Nanobody design against bacterial 1-deoxy-D-xylulose-5-phosphate synthase

Target sequence: MMKSKIMYIECKKEELVGEARIGRVTFSKSMRSIYYNGKTFKTLKGTGFKSNYFDVDTGEHYWISGCRKDGADRLYGERLPIYIDEDIQEEYWRNIRNLPKMVGTTIINSRK

Starting nanobody, numbered sequentially rather than by an antibody scheme: EVQLVESGGGLVQAGGSLRLSCVASGITLSSFMTAWYRQPPGNERDWVATIAGDGTNYADSVKGRFTVSRDNAKNTLYLQMNSLEPEDTATYYCWDNFGNIWGQGTLVTVSS

Here is the predicted structure of the unmutated complex.
């Protein structure tokens, strides 16, 4: 494991919408696999509908990508919250979102 | 600021060739996952090709005709499209997973 990055991780278990988290992941040497919270994800090579990875143990489809500076990571189903792992939330707010006043916030609630 | 800018689209006759380019600024395309997608008129965005590390993958509909490559020194992703057919008509987008960034697209029209 050589590199890590704070990324957006969304499970697509119900159509295009599911649980979403922001957390630190690591990568395989080929960059085709992502590791997060004891889970291994491999690329779908584009065959999934609005997903790019799958959990090798469960087969569940995921969208896993870098975090946007504007926070618009969730493409569809903005009704569900996004949870931010506590160990990286300060770095996320300060360095990715450039919103230091939000440090301490671990839930991004969606409205509308 | 992070941007992906596609170019090289246009009108081409069936059987012809085009080379698309996607120049990145504000991020490095390096060995992380980057991809081409396309959106045919009136249809959803479909995956075309991915380059991740030194590996490439293609949608079945384009295998043998399209080649994805990356010039890391120029921070540019390429799509060489040969033997074009009318069904290849679409707006082509590049996407970088590391930054979770889409380009604005370049239109390819293949006439019969």
């Amino acid at each position: 494991m050589m590199k890590s990055k704070i990324m957006y991780i969304e499970c697509k278990k119900e159509e295009l919408v599911g649980e979403a988290r922001i957390g630190r992941v690591t990568f395989s040497k080929s960059m085709r696999s992502i590791y997060y919270n004891g889970k291994t994800f491999k690329t779908l090579k584009g065959t999934g509908f609005k997903s790019n990875y799958f959990d090798v143990d469960t087969g569940e489809h995921y969208w896993i990508s870098g975090c946007r500076k504007d926070g618009a990571d969730r493409l569809y189903g903005e009704r569900l919250p996004i949870y931010i792992d506590e160990d990286i939330q300060e770095e996320y707010w300060r360095n990715i979102r450039n919103l230091p006043k939000m440090v301490g916030t671990t839930i991004i609630n969606s409205r509308k | 600021e992070v941007q992906l800018v596609e170019s090289g689209g246009g009108l081409v006759q069936a059987g012809g060739s085009l080379r698309l380019s996607c120049v990145a600024s504000g991020i490095t395309l390096s060995s992380f996952m980057t991809a081409w997608y396309r959106q045919p008129p009136g249809n959803e965005r479909d995956w075309v090709a991915t380059i991740a590390g030194d590996g490439t993958n293609y949608a079945d509909s384009v295998k043998g005709r399209f080649t994805v490559s990356r010039d890391n020194a120029k921070n540019t992703l390429y799509l060489q499209m040969n033997s074009l057919e009318p069904e290849d008509t679409a707006t082509y987008y590049c996407w970088d997973n590391f930054g979770n960034i889409w380009g604005q697209g370049t239109l390819v029209t293949v006439s019969s």

All structures and binding effects described here were predicted by computer, and none was measured.

1. The first candidate combined p.Asn57Asp in CDR2 with p.Asn97Phe in CDR3. In the starting binder, Asn57 lay against target Lys45, while Asn97 touched target Ser65 and hydrogen-bonded to Asn52 and the backbones of Ile64 and Gly66. Predicted affinity rose sharply, and this became the running best. In a shifted pose, Asp57 formed salt bridges with target Arg32 and Lys45. Phe97 kept the backbone bond to Gly66 and settled among target Met7, Phe27, Tyr53, Ile64 and Ser65. Binder Phe98 also gained target Met7 and Phe27, although binder Phe32 lost target Met31. An acid beside basic residues and an aromatic ring in a largely hydrophobic patch were both plausible gains, but their shares could not be separated.

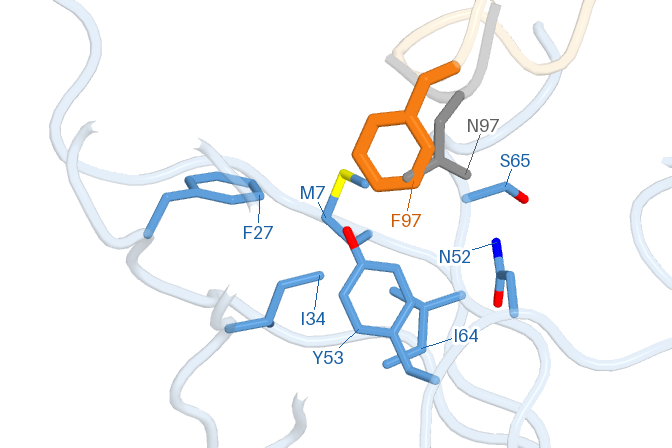
The p.Asn97Phe swap, with the old side chain in gray, the new one in orange, and target residues including Met7, Phe27, Tyr53 and Ile64 in blue. Throughout, dashed lines are the polar contacts of just the one model drawn; the description keeps to bonds found in a majority of the models.

2. The swaps p.Trp95Asp and p.Phe97Ile changed two CDR3 aromatics. Trp95 had rested on target Trp63 and Ser65, and Phe97 had occupied the patch around target Met7 and Tyr53. The candidate underperformed badly in silico and was dropped. No reliable pose emerged, so its contacts were unknown. Loss of broad aromatic surface was a reasonable explanation, though either swap could have been responsible.

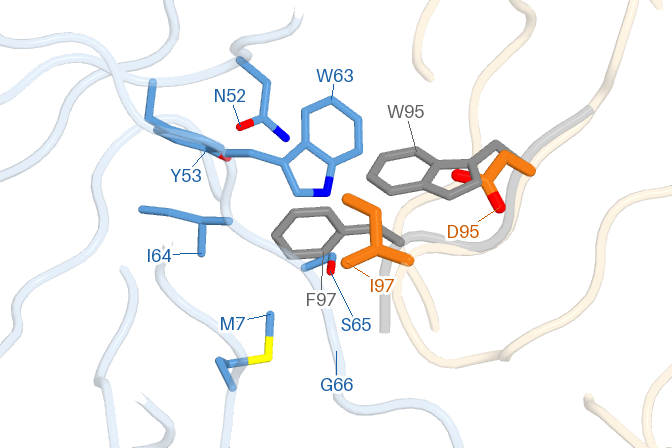
The p.Phe97Ile and p.Trp95Asp swaps laid onto the earlier pose, with target Met7, Tyr53, Trp63 and Ser65.

3. This candidate carried p.Ser31Asp, p.Phe32Leu and p.Thr34Leu in CDR1, along with p.Gly55Asp in CDR2. None of the old residues touched the target consistently in the running best. Predicted binding was improved, and all four swaps were carried forward. The CDR1 positions still made no lasting contact, whereas Asp55 met target Ser30 and formed a salt bridge with Arg32. Binder Asp57 also came to lie against that arginine. Placing a side chain within reach of this target loop probably helped, but the CDR1 swaps could have contributed indirectly.

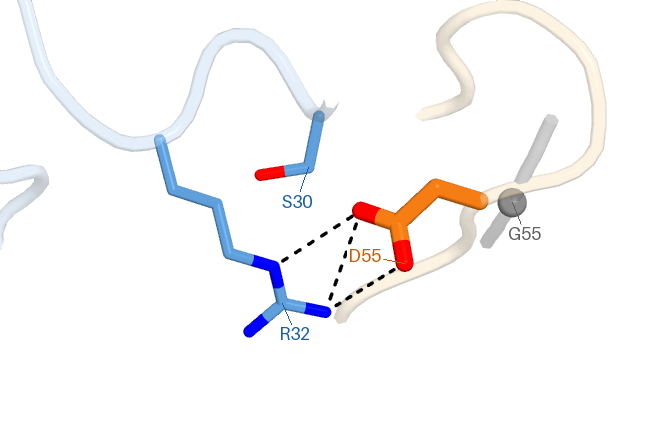
The p.Gly55Asp swap beside target Ser30 and Arg32.

4. Next, p.Asp57Asn was paired with p.Asn100Asp. Asp57 had made salt bridges to target Arg32 and Lys45. Asn100, in CDR3, had sat against target Ser65 and Arg68, hydrogen-bonding to the serine and, through its backbone, to the arginine. The modelled interaction got much weaker, and neither swap was kept. The binder could not be placed with confidence. Neutralizing position 57 presumably cost the salt bridges, while aspartate at 100 lacked the amide's ability to donate a hydrogen bond.

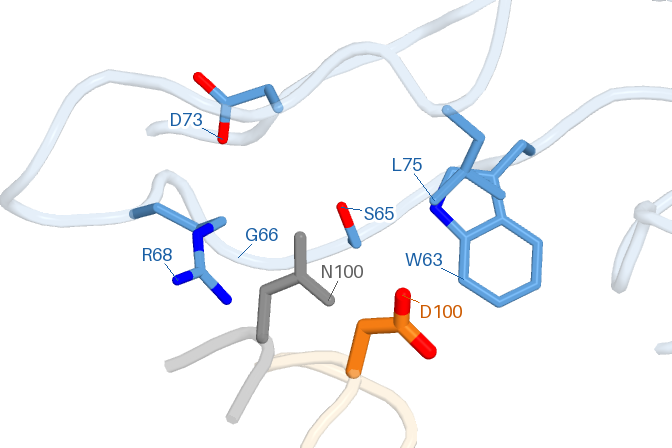
The p.Asn100Asp swap with target Trp63, Ser65, Gly66, Arg68 and Asp73.

5. The swaps p.Asp31Ser, p.Asp55Gly, p.Asp57Asn and p.Phe97Asn restored four starting residues. Asp31 had no regular partner, Asp55 and Asp57 had shared target Arg32, and Phe97 had filled the hydrophobic patch. Predicted affinity fell steeply, leaving candidate 3 as the running best. Ser31 and Gly55 only grazed target Met31 and Arg32, respectively, and Asn57 touched target Lys45 without a salt bridge. Asn97 retained just the backbone bond to target Gly66. That bond apparently could not make up for the combined loss of nonpolar contact and the CDR2 hold on Arg32.

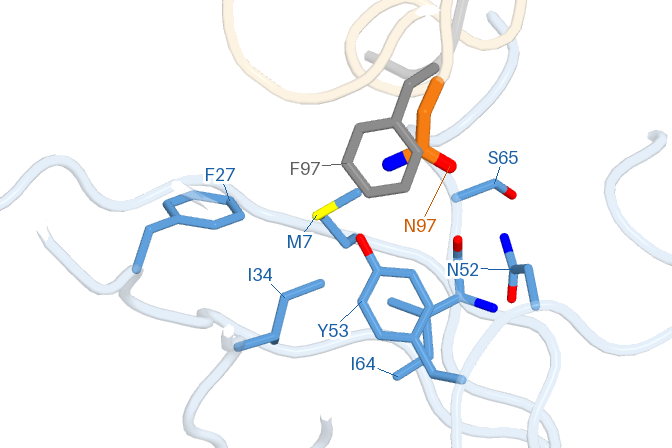
The p.Phe97Asn swap among target Met7, Phe27, Asn52, Tyr53 and Ile64.

6. A single swap, p.Gly99Asn, added a side chain where CDR3 had only brushed target Cys67 and Arg68. Predicted binding was essentially unchanged, and Gly99 stayed. Asn99 made only glancing contact with target Gly66, Cys67 and Arg68. Elsewhere, the binder gained a contact with target Lys45 and gave up contacts with Ser30 and Met31. Position 99 seemed to lie at the rim, with room for an amide but little for it to do.

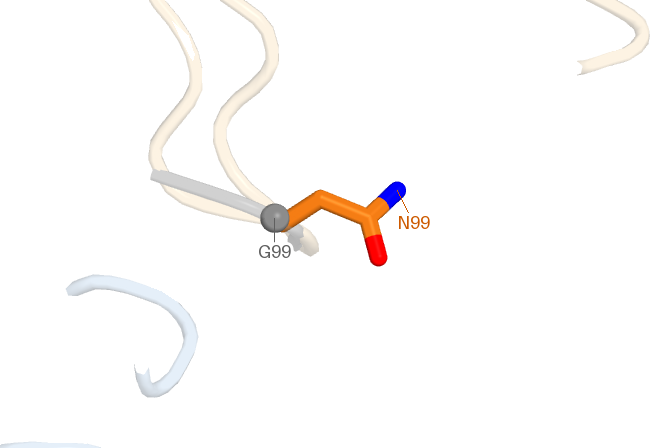
The p.Gly99Asn swap, with no target residue near enough to be drawn.

7. With p.Asp57Lys, the charge was reversed on the residue that had paired with target Arg32 and Lys45. Predicted binding was greatly reduced, so Asp57 was retained. Lys57 found no stable partner. Binder Met33 and Ala52 also lost target Met31, and binder Asp55 lost target Ser30. Because this swap came alone, it showed that position 57 mattered in the model, most likely because a positive side chain both forfeited the salt bridges and was repelled by the basic patch.

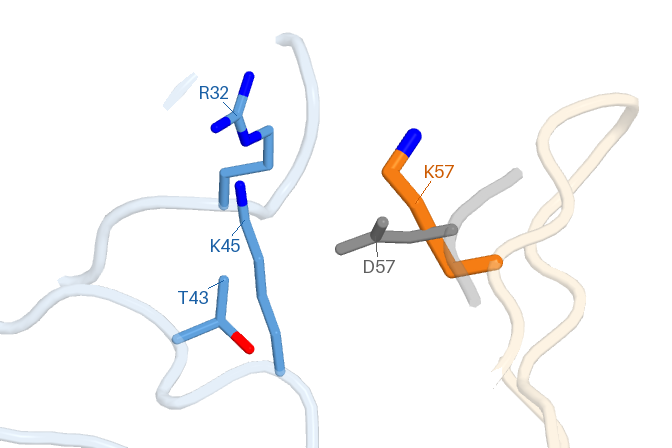
The p.Asp57Lys swap near target Arg32, Thr43 and Lys45.

8. This candidate joined p.Phe98Trp to p.Asn100Leu. Phe98 had nestled against target Lys5, Met7, Phe27 and Met31, and Asn100 had hydrogen-bonded to target Ser65 and Arg68. The pair underperformed the running best by a wide margin in silico and was set aside. Without a dependable pose, the cause remained uncertain. Tryptophan may have been too bulky for the phenylalanine's site, and leucine could not supply a side-chain hydrogen bond.

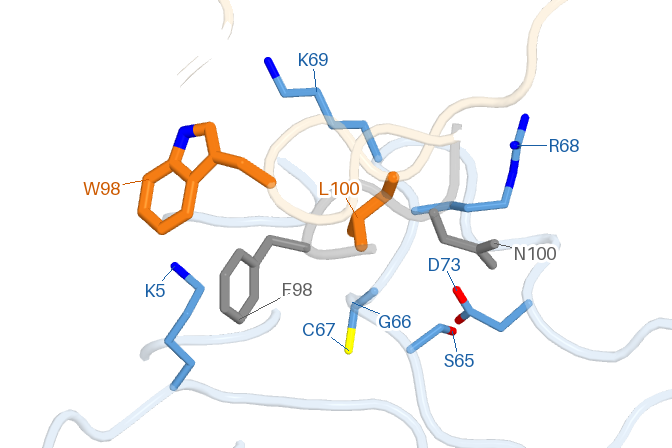
The p.Phe98Trp and p.Asn100Leu swaps overlaid on the earlier pose, with target Lys5, Ser65, Gly66 and Arg68.

9. The swap p.Phe98His changed only the ring that had contacted target Lys5, Met7, Phe27 and Met31. A large fall in predicted affinity followed, and Phe98 remained. The model gave no trustworthy arrangement of the complex. Histidine is smaller and more polar than phenylalanine, so it was probably a poor match for a surface built largely from methionines and a phenyl ring.

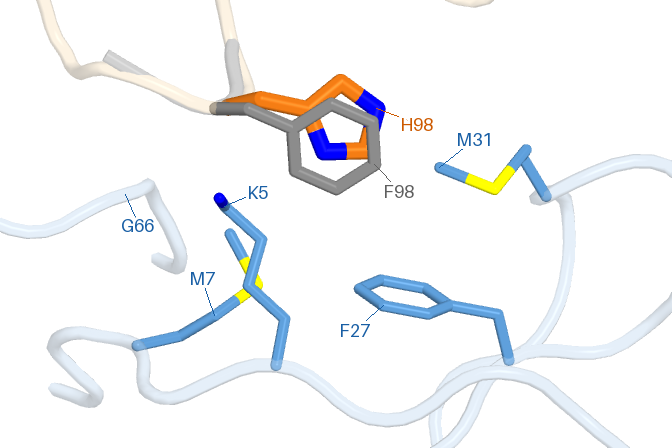
The p.Phe98His swap with target Lys5, Met7, Phe27 and Met31.

10. In CDR2, p.Asp55Asn put an amide in place of the acid that had touched target Ser30 and formed a salt bridge with Arg32. The modelled interaction got stronger, making this the running best. Asn55 lay against both Ser30 and Arg32 without the salt bridge, and binder Met33 lost its contact with target Met31. The contacts did not readily explain the gain. Possibly Asp57 already satisfied the arginine, and a neutral neighbor avoided crowding two acids together.

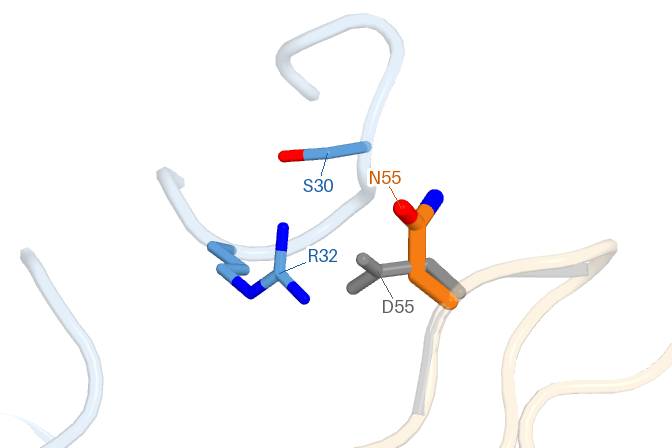
The p.Asp55Asn swap beside target Ser30 and Arg32.

11. The swaps p.Asp57Trp and p.Phe98Gln came together. In the new running best, Asp57 had a salt bridge to target Arg32, and Phe98 still met target Lys5, Met7, Phe27 and Met31. Predicted binding was much reduced, and both swaps were discarded. Trp57 leaned on target Arg32 and Lys45, while Gln98 kept only Lys5. The likely costs were the missing charge pair and the vacated hydrophobic surface, in unknown proportion.

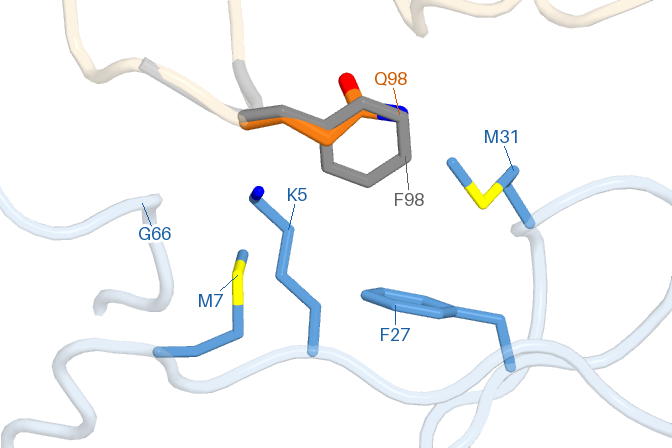
The p.Phe98Gln swap with target Lys5, Met7, Phe27 and Met31.

12. This candidate combined p.Asn55Gln, p.Thr56Tyr, p.Asp57Glu and p.Trp95Ile. Asn55 had contacted target Ser30 and Arg32, Thr56 had skimmed that arginine, Asp57 had paired with it, and Trp95 had covered target Trp63 and Ser65. In silico it fell far short of candidate 10, which stayed the running best. No credible pose was obtained. Keeping a negative charge at 57 was evidently not enough here, perhaps because the longer CDR2 side chains fitted poorly or because the Trp95 ring was gone.

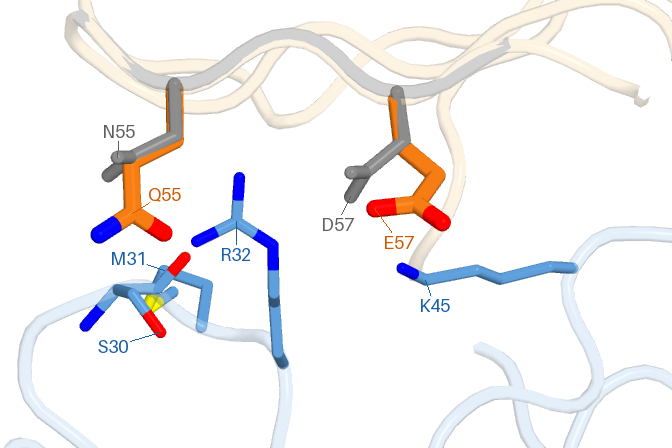
The p.Asp57Glu and p.Asn55Gln swaps placed on the earlier pose, with target Ser30, Met31, Arg32 and Lys45.

13. The swaps p.Ala52Lys, p.Asp57Thr, p.Phe98Tyr and p.Asn100Arg spanned CDR2 and CDR3. Ala52 had touched target Met31, Asp57 had paired with target Arg32, Phe98 had lain in the hydrophobic patch, and Asn100 had engaged target Ser65, Gly66 and Arg68. Predicted affinity dropped heavily, and nothing was carried forward. The placement was too uncertain to assign contacts. Adding positive charges and removing an acid probably suited this basic surface poorly, though no single swap could be blamed.

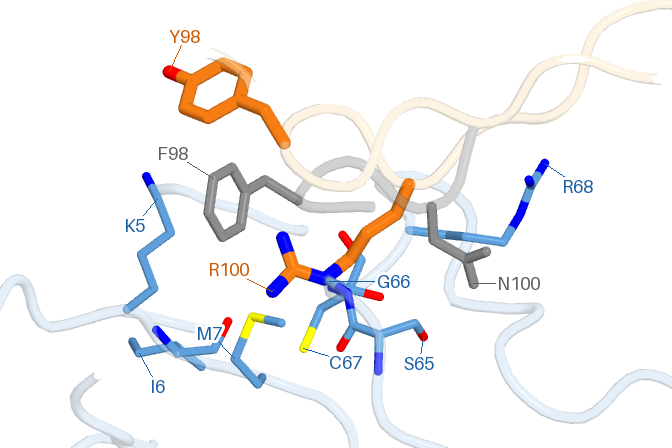
The p.Asn100Arg and p.Phe98Tyr swaps laid onto the earlier pose, with target Lys5, Met7, Ser65 and Arg68.

14. On its own, p.Trp95Gln replaced the indole that had rested on target Trp63 and Ser65. The modelled interaction became far weaker, so Trp95 was kept. Gln95 made no persistent contact, and binder framework residue Trp102 also parted from target Trp63. This suggested that the two binder tryptophans formed an aromatic cluster with Trp63, which a flexible polar side chain could not sustain.

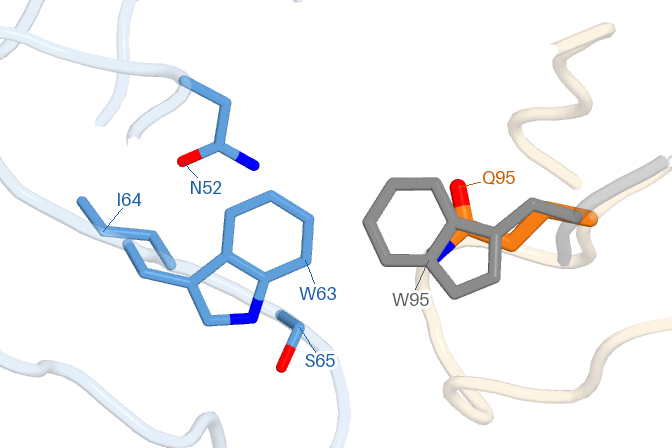
The p.Trp95Gln swap near target Asn52, Trp63, Ile64 and Ser65.

15. Two side chains were shortened by p.Asp57Ser and p.Asn100Gly. Asp57 had held target Arg32, and Asn100 had fitted against target Ser65, Gly66 and Arg68. The candidate strongly underperformed in silico and was not adopted. Ser57 had no consistent partner, and Gly100 preserved only the backbone hydrogen bond to Arg68. Losing the salt bridge, the Ser65 hydrogen bond or both probably accounted for the decline.

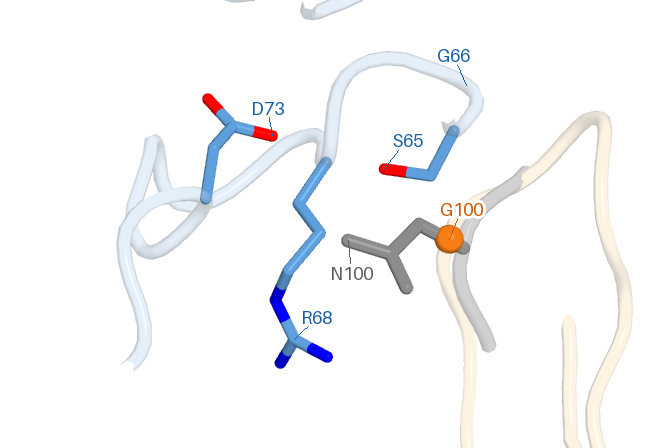
The p.Asn100Gly swap with target Ser65, Gly66, Arg68 and Asp73.

16. Here p.Asn100Asp was made alone, at the residue that had hydrogen-bonded to target Ser65 and Arg68 and touched Gly66. Predicted binding was sharply reduced, and Asn100 stayed. Asp100 lost those partners and lay against target Trp63 instead. Binder Glu44 lost target Lys50, and binder Trp102 lost Trp63. Since aspartate and asparagine are nearly the same size, the likely cause was chemical: the missing hydrogen-bond donor, or an added charge near target Asp73.

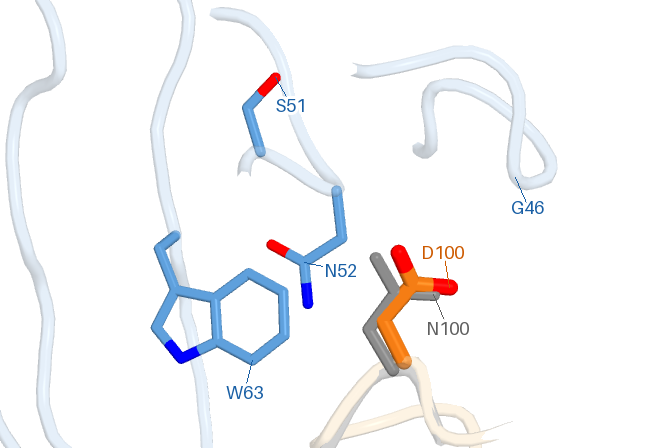
The p.Asn100Asp swap, with the old binder laid onto the new pose, near target Gly46, Ser51, Asn52 and Trp63.

17. CDR3 received p.Trp95Arg, p.Phe97Ser, p.Phe98Leu and p.Ile101Ser. Trp95 had met target Trp63 and Ser65, both phenylalanines had shared target Met7 and Phe27, and Ile101 had lightly touched target Arg68. Predicted affinity fell a long way, and the running best stood. The model settled on no convincing pose. Removing the three aromatic side chains presumably stripped away much of the hydrophobic interface, although the individual effects were not resolved.

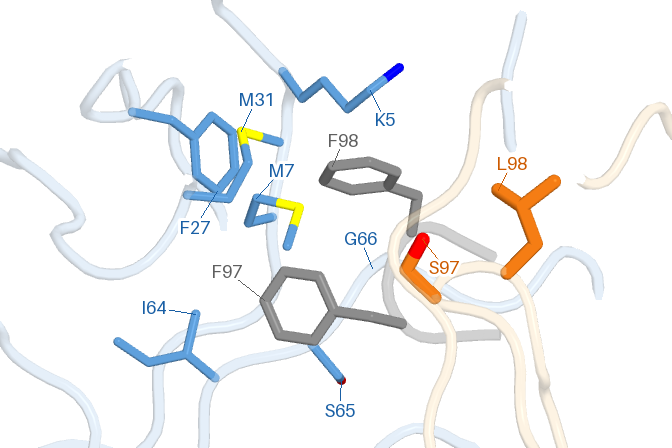
The p.Phe97Ser and p.Phe98Leu swaps overlaid on the earlier pose, with target Lys5, Met7, Phe27, Met31 and Ile64.

The best design overall was candidate 10, which far outperformed the start in silico and had a confidently predicted interface. It carried p.Ser31Asp, p.Phe32Leu, p.Thr34Leu, p.Gly55Asn, p.Asn57Asp and p.Asn97Phe.

Final sequence: EVQLVESGGGLVQAGGSLRLSCVASGITLSDLMLAWYRQPPGNERDWVATIAGDNTDYADSVKGRFTVSRDNAKNTLYLQMNSLEPEDTATYYCWDFFGNIWGQGTLVTVSS

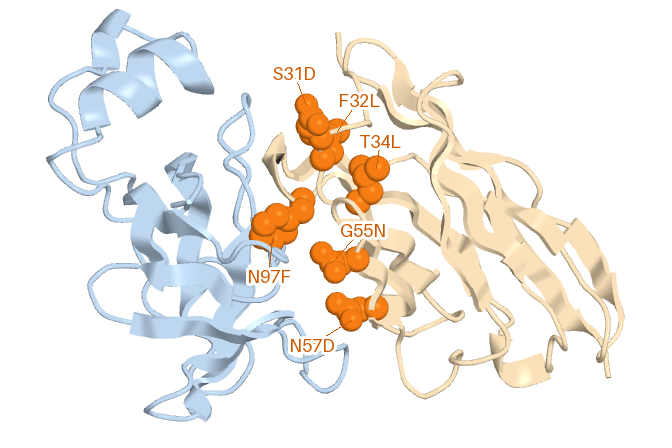
The whole final complex, with the target in pale blue, the binder in pale orange and side chains that differ from the start as orange spheres.

The predictions favored an aromatic CDR3: Trp95 against target Trp63, and Phe97 and Phe98 on the hydrophobic surface around target Met7 and Phe27. Beside these, they favored a neutral amide at binder position 100, hydrogen-bonded to target Ser65. Single swaps supported the choices at 95, 98 and 100, while the case for Phe97 rested on combined swaps.

In CDR2, the model preferred Asp57 paired with target Arg32, and neutral asparagine over aspartate at 55. Binder Ala52 and framework residues Glu44, Trp47 and Trp102 completed the interface but were never tested individually, and the value of the CDR1 swaps remained unknown. The predictions argued against positive charge at 57, negative charge at 100, and smaller or more polar replacements for the CDR3 aromatics.